# Shaping a minibinder against ribonuclease VapC

The target is VapC from Actinomycetes, a ribonuclease of a family known from bacterial toxin–antitoxin systems. The site considered here is mostly helical, with neighboring strand and loop residues, and it offers hydrophobic side chains, charged groups and exposed backbone.

Target sequence: MIVIDCSSLVHFLLDHGTTGTAIRERVGHADTLAAPGLLDYEITSAIFGLARGRRGGKPKITEKEAAKAITDYQALALDLHPTLALWPRVRDLSSNLSAYDAHYVALAETFGVPLITSDARIERSGAARCTIETFEATTA

Starting sequence of the 81-residue minibinder: VSIEEVFFFLRVHKAMREIRADGRLSPREKKAAIRESIYENLRITGAVLTEANKEDMAAEVAEALPEAGVTFEDVREWLNS

Co-folded model of the target and the binder:
């Protein structure tokens, strides 16, 4: 089992370069993918933002690519978990992380499994008590 | 690794867990169930596996279902059909 966050899942779905390839290889060797239930909301917001070009930015993907990414996300059939009951740990983690990131870390800690992320700030924070596997979105 | 190959692996991993946990299935029924699942998931995902990934899948399935009499060679044959 691994926990996957929105940042790494976007790369899994849409990044054809080195980072996306590394995440797909990592995910393909996992037994189960798990995440907080909020991932449904985050992933659709992220994909639509890429297609629309948020805050006056240019679209990064086509509408067709966005639709395929959502369909592929649904097909992953992630094991989604309610995480509100973890709020005491989420509160403690949120001193160093966003509340959203804290939910992912708290879930991974509860299962005793790695968190997969492309956000280097989570690992650098040193706040997590689980393994953080960081797939940084840098040039090859 | 393509997305289709990843989906194939994830779907077969889920099927192996469900089949292994199903106490109503005999060893022979478990072998038939995983074979059928592999064929169905190849069709659904459209995955075209590399030879290395066929070997990885075959090793994983044989390790997961030893009491069902599933061998590495059985799974390799199914992946090549």
């Amino acid at each position: 089992m691994i926990v996957i966050d929105c940042s790494s899942l976007v790369h899994f779905l849409l990044d054809h370069g080195t980072t996306g390839t590394a995440i797909r290889e990592r995910v393909g060797h996992a037994d189960t993918l798990a995440a907080p239930g909020l991932l449904d909301y985050e992933i659709t917001s992220a994909i639509f933002g890429l297609a629309r070009g948020r805050r006056g930015g240019k679209p990064k993907i086509t509408e067709k690519e966005a639709a395929k990414a959502i369909t592929d996300y649904q097909a992953l059939a992630l094991d989604l978990h309610p995480t509100l009951a973890l709020w005491p740990r989420v509160r403690d983690l949120s001193s160093n992380l966003s509340a959203y990131d804290a939910h992912y870390v708290a879930l991974a800690e509860t299962f005793g499994v790695p968190l997969i992320t492309s956000d280097a700030r989570i690992e650098r924070s040193g706040a997590a008590r689980c393994t953080i596997e960081t797939f940084e979105a840098t040039t090859a | 690794v393509s997305i289709e190959e990843v989906f194939f692996f994830l779907r077969v991993h889920k099927a192996m867990r469900e089949i292994r946990a199903d106490g109503r299935l005999s060893p022979r029924e478990k072998k038939a169930a995983i074979r059928e699942s592999i064929y169905e998931n190849l069709r659904i995902t459209g995955a075209v596996l590399t030879e290395a990934n066929k070997e990885d899948m075959a090793a994983e399935v044989a390790e997961a279902l030893p009491e069902a009499g599933v061998t590495f060679e059985d799974v390799r044959e199914w992946l090549n059909s």

All structures and binding effects described here come from computation, and none has been measured. Each round makes one swap in the best design so far and ranks the variant against it.

## Helix 1 and its neighbor, helix 2

What does Arg17→Met, in the binder's first helix, do to the starting design?

Predicted affinity decreases. Arg17 donates a hydrogen bond to the backbone of target Asp31, whereas the methionine variant cannot be placed on the target with confidence. Methionine is long and flexible, but its side chain has no donor, which may explain the decline. Arg17 stays.

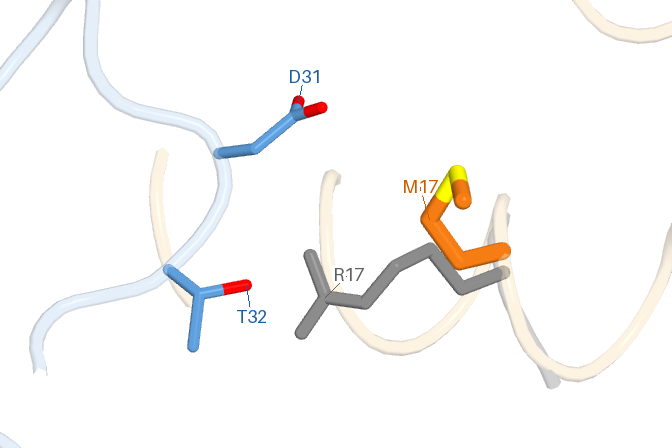
Arg17→Met is laid onto the earlier design's pose, with the old side chain in gray, the new one in orange, and target Asp31 and Thr32 in blue. Only one of the repeated predictions is pictured each time, with dashes for its possible hydrogen bonds; the text follows the consensus of the predictions, so the two can differ.

How does the design fare with Asn41→Thr in helix 2?

Computed binding goes down. Asn41 has no consistent contact with the target, yet with threonine the binder's placement becomes uncertain. The contacts do not explain this result, and asparagine is retained.

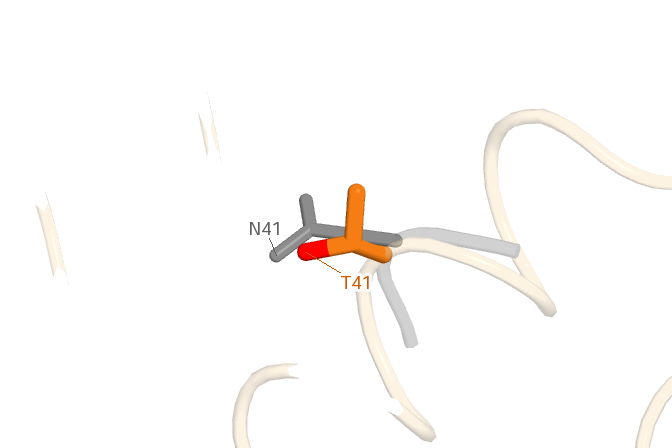
Asn41→Thr is shown with no target residue close enough to be drawn.

What follows from Val6→Asp in helix 1?

The variant is expected to be a weaker binder. Val6 nestles among target Phe12, Arg24, Val27 and Gly28, and no reliable bound arrangement emerges with aspartate. Although the target's arginine could in principle pair with an acid, much of this patch is nonpolar. Stripping water from a carboxylate to bury it there is probably too costly, and the swap is dropped.

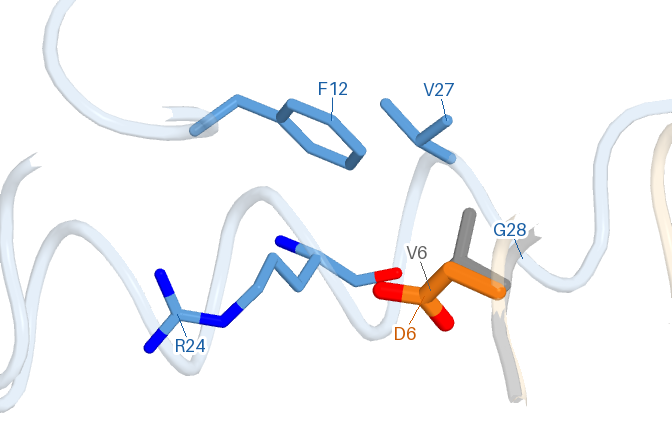
Val6→Asp is overlaid on the earlier pose among target Phe12, Arg24, Val27 and Gly28.

How does an aromatic swap, Arg17→Tyr, compare with the best design so far?

Predicted binding is weaker. Arginine's hydrogen bond to the target's Asp31 backbone gives way to a complex too uncertain to interpret. Tyrosine can donate a hydrogen bond, but its rigid ring may hold the hydroxyl out of position. The design keeps arginine.

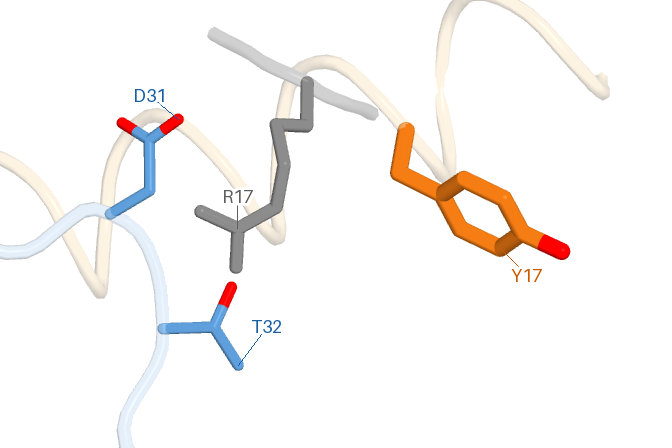
Arg17→Tyr is superimposed on the earlier pose beside target Asp31 and Thr32.

What happens when Glu4→Arg reverses a charge near the start of helix 1?

The swap is computed to be unfavorable. Glu4 only grazes target Lys68, and the arginine variant has no well-defined position on the target. Even a loose approach to lysine should suit a negative charge better than a positive one, so repulsion is a plausible cause. Glu4 remains.

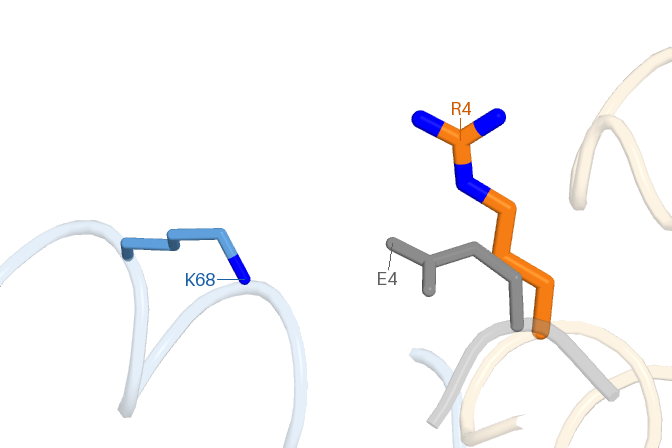
Glu4→Arg appears next to target Lys68.

What is the effect of exchanging isomers in helix 1 with Ile3→Leu?

Predicted affinity falls. Ile3 rests against target Leu13, while leucine leaves the docking unresolved. The two side chains are similar in size and hydrophobicity, but isoleucine branches closer to the backbone. Shape therefore seems to matter here, and the starting design is still the best so far.

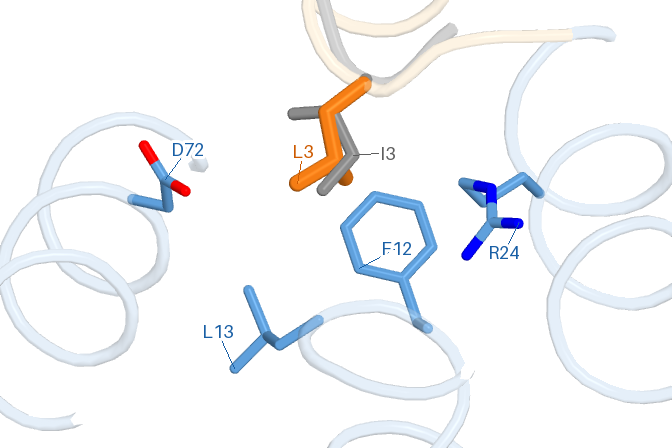
Ile3→Leu is shown with target Phe12, Leu13, Arg24 and Asp72.

## The target's surface from Gly28 to Thr32

Where does Asp56→Arg, in the binder's third helix, leave the design?

Predicted affinity increases. Asp56 makes only glancing contact with target His29, whereas arginine lies against that histidine and donates a hydrogen bond to the backbone of target Gly28. These residues sit at the end of a target helix, where exposed carbonyl oxygens tend to welcome donors and disfavor acids. Both the added reach and the removal of a negative charge could contribute. Arg56 is carried forward.

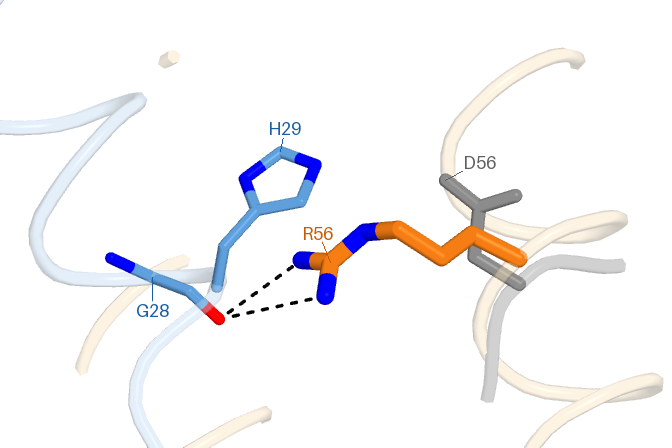
Asp56→Arg is drawn beside target Gly28 and His29.

With Arg56 in place, what comes of His13→Gln in helix 1?

Computed binding drops. His13 forms a hydrogen bond with the backbone of target Ala30, in a loop, and the glutamine variant yields no trustworthy model of the complex. Glutamine also has a donor, so polarity alone appears insufficient. Its greater flexibility may be a disadvantage, and histidine is kept.

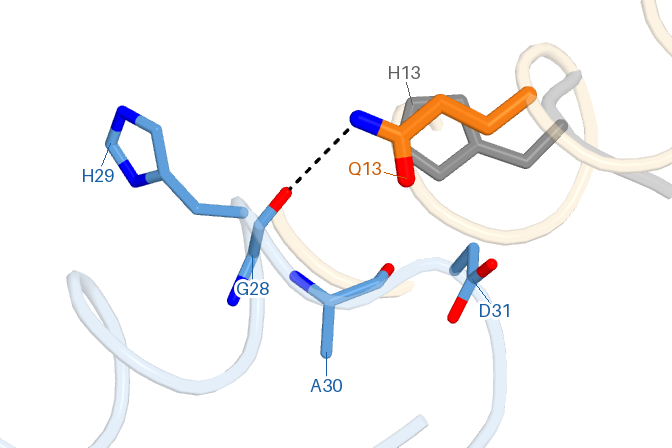
His13→Gln is shown alongside target Gly28, His29, Ala30 and Asp31.

What about a different ring at that position, through His13→Tyr?

This variant is also expected to be a weaker binder. In place of histidine's bond to the target's Ala30 backbone, there is no dependable set of contacts to inspect. Tyrosine carries its donor farther from the main chain. Together with the glutamine result, this suggests that histidine's compact geometry suits the position, and His13 stays.

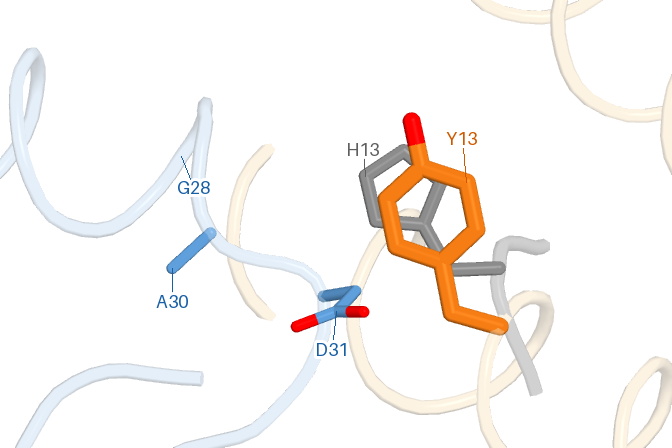
His13→Tyr appears with target Gly28, Ala30 and Asp31.

How does helix 1 respond to Arg17→Leu?

Predicted binding weakens. Leucine generally suits a helix, but its side chain cannot reproduce arginine's hydrogen bond to the backbone of target Asp31, and the variant's placement is doubtful. As with methionine, a nonpolar group seems poorly matched to this polar edge of the site. The swap is set aside.

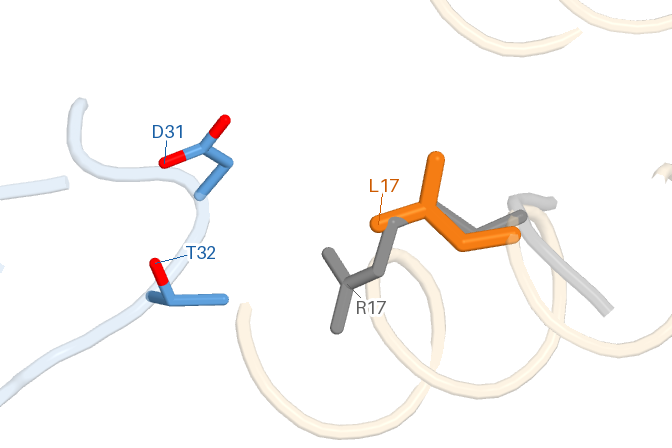
Arg17→Leu is drawn near target Asp31 and Thr32.

What does Arg17→Tyr do now that the binder carries Arg56?

It is again computed to be unfavorable. The arginine that bonds to the target's Asp31 backbone is gone, and no convincing bound arrangement results. Methionine, leucine and tyrosine all lack arginine's combination of positive charge and donors on a long, flexible arm, which is a reasonable explanation for their shared outcome. Arg17 is retained.

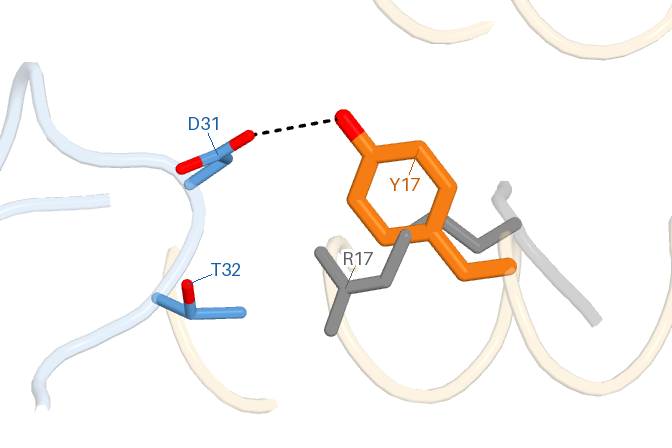
Arg17→Tyr is shown beside target Asp31 and Thr32.

## The first turns of helix 1

What is the result of Phe7→Ala, which trims a ring down to a methyl group?

Predicted affinity increases by a large margin. Phe7 contacts target Asp72, Ala75 and Leu76, and alanine keeps the contacts with Ala75 and Leu76.

The interface also changes elsewhere. Binder Glu4 gains a salt bridge with target Lys68, although it also comes close to the like charge of target Asp72. The backbone hydrogen bond from binder Val1 shifts from target Arg24 to Glu25. Binder Val6 loses touch with target Arg24, and binder His13 gives up its bond to the target's Ala30 backbone.

One reading is that the bulky ring keeps helix 1 from settling against the target, and that alanine allows a better overall fit, worth more than the contacts lost. Ala7 joins Arg56 in the best design so far.

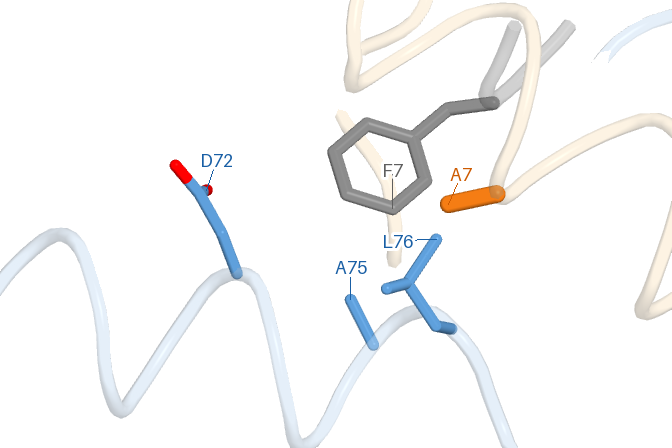
Phe7→Ala is shown against target Asp72, Ala75 and Leu76.

How does the neighboring swap, Val6→Tyr, turn out?

Computed binding goes down sharply. Valine now sits against target Phe12, Val27 and Gly28, and with tyrosine the binder cannot be reliably positioned. A large ring with a polar tip probably overfills the space. Taken with the aspartate result, this points to a need for a side chain that is both small and nonpolar, so Val6 stays.

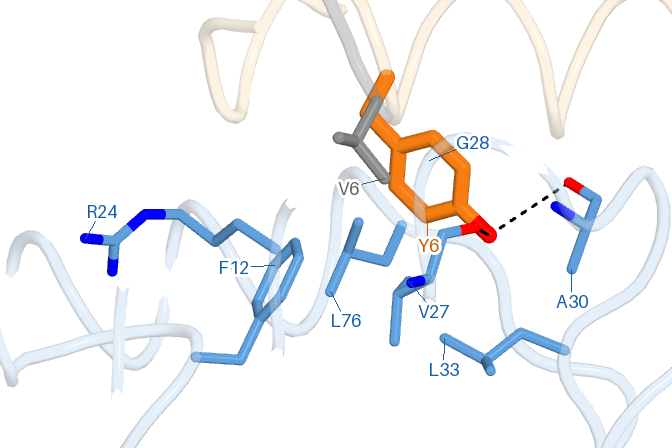
Val6→Tyr is drawn among target Phe12, Arg24, Val27, Gly28, Ala30, Leu33 and Leu76.

One helical turn earlier, what does Ile3→Trp bring?

The variant is expected to be a far weaker binder. Ile3 at this stage touches target Phe12, Leu13 and Asp72, while the tryptophan complex is too uncertain to assign contacts. The indole offers more hydrophobic surface but may have no room to use it. Since leucine also ranks lower, a close match to isoleucine's shape is the likely preference. Ile3 is kept.

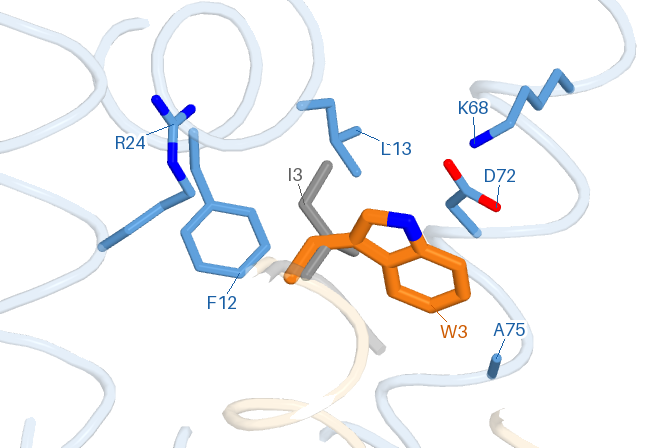
Ile3→Trp appears with target Phe12, Leu13, Arg24, Lys68, Asp72 and Ala75.

## The target helix from Arg24 to His29

What difference does Arg56→Ser make in the binder's third helix?

Predicted binding is about the same. Going into this round, Arg56 has its hydrogen bond to the backbone of target Gly28 but no longer lies against His29. Serine makes no lasting contact with the target, and binder Arg17 also loses its contact with target Thr32.

The Gly28 bond thus seems dispensable in this version of the design. The earlier gain may have come partly from removing aspartate, or arginine may matter less once Ala7 is present. With no clear advantage to serine, Arg56 remains.

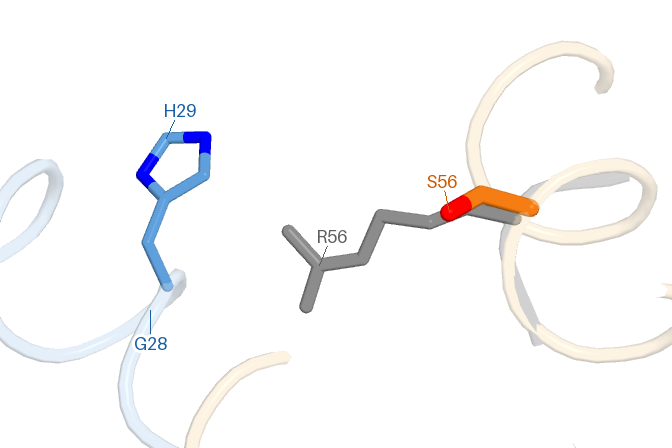
Arg56→Ser is shown near target Gly28 and His29.

How does Val1→Met, in the loop at the binder's amino terminus, affect the design?

Predicted binding is stronger. Val1 touches target Arg24 and Glu25, and its backbone forms a hydrogen bond with Glu25. Methionine preserves that bond and lies along Glu25 and Gly28, while binder Val6 regains contact with target Arg24. The longer, unbranched side chain may follow the surface of the target helix more easily than valine can. Met1 is adopted.

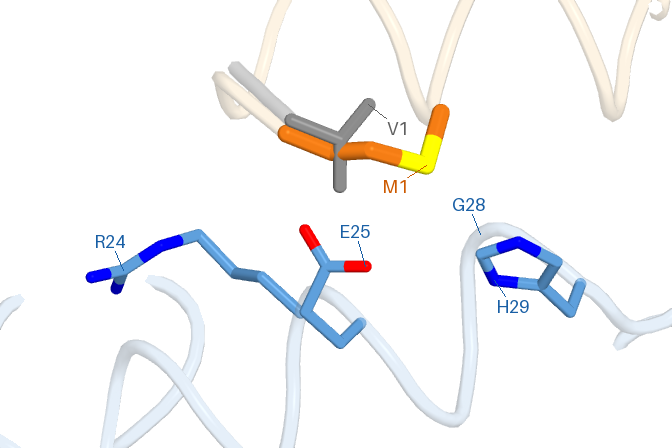
Val1→Met is drawn with target Arg24, Glu25, Gly28 and His29.

## The whole interface

The best design overall carries Val1→Met + Phe7→Ala + Asp56→Arg, and its predicted binding is far stronger than that of the starting design. Its interface is modelled with confidence.

Final sequence: MSIEEVAFFLRVHKAMREIRADGRLSPREKKAAIRESIYENLRITGAVLTEANKERMAAEVAEALPEAGVTFEDVREWLNS

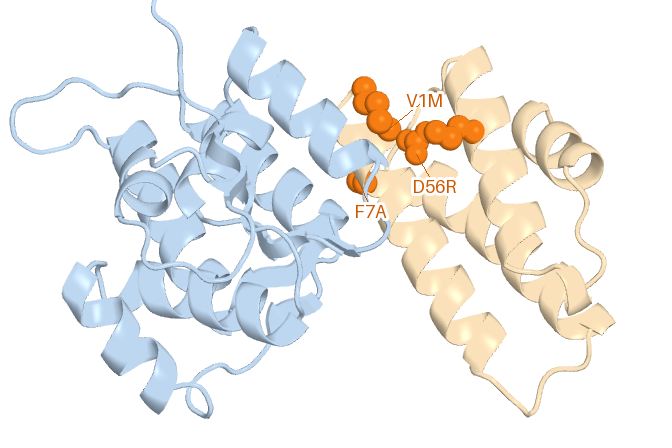
The final complex shows the target in pale blue and the binder in pale orange, with the side chains that differ from the start as orange spheres.

The predictions favor a binder that lays helix 1 across the site with closely fitting nonpolar side chains. Binder Ile3 meets target Phe12, Leu13 and Asp72, and binder Val6 fits among target Phe12, Arg24, Val27 and Gly28. Position 7 does much better with alanine than with phenylalanine against target Ala75 and Leu76. Binder Leu10 extends this face to target Thr32 and Leu33, though no swap tests it.

Around that face, the predictions favor particular polar residues. Binder Arg17 forms hydrogen bonds with target Thr32 and the Asp31 backbone, along with a salt bridge to target Asp79. Binder His13, which ends up against target Asp31, outranks glutamine and tyrosine, though both comparisons predate the loss of its hydrogen bond. Binder Glu4 pairs with target Lys68 despite the nearby Asp72. Binder Arg11, also untested, bonds to the target's Ala75 backbone and touches Ala77.

At the margins, methionine is preferred to valine at binder position 1. At position 56, arginine outranks aspartate, and serine later does about as well as arginine. The predictions argue against large rings at binder positions 3, 6 and 7, altered branching at 3, an acid at 6, a positive charge at 4, and uncharged hydrophobic or aromatic replacements at 17. They also favor Asn41 over threonine, even though it has no steady contact with the target.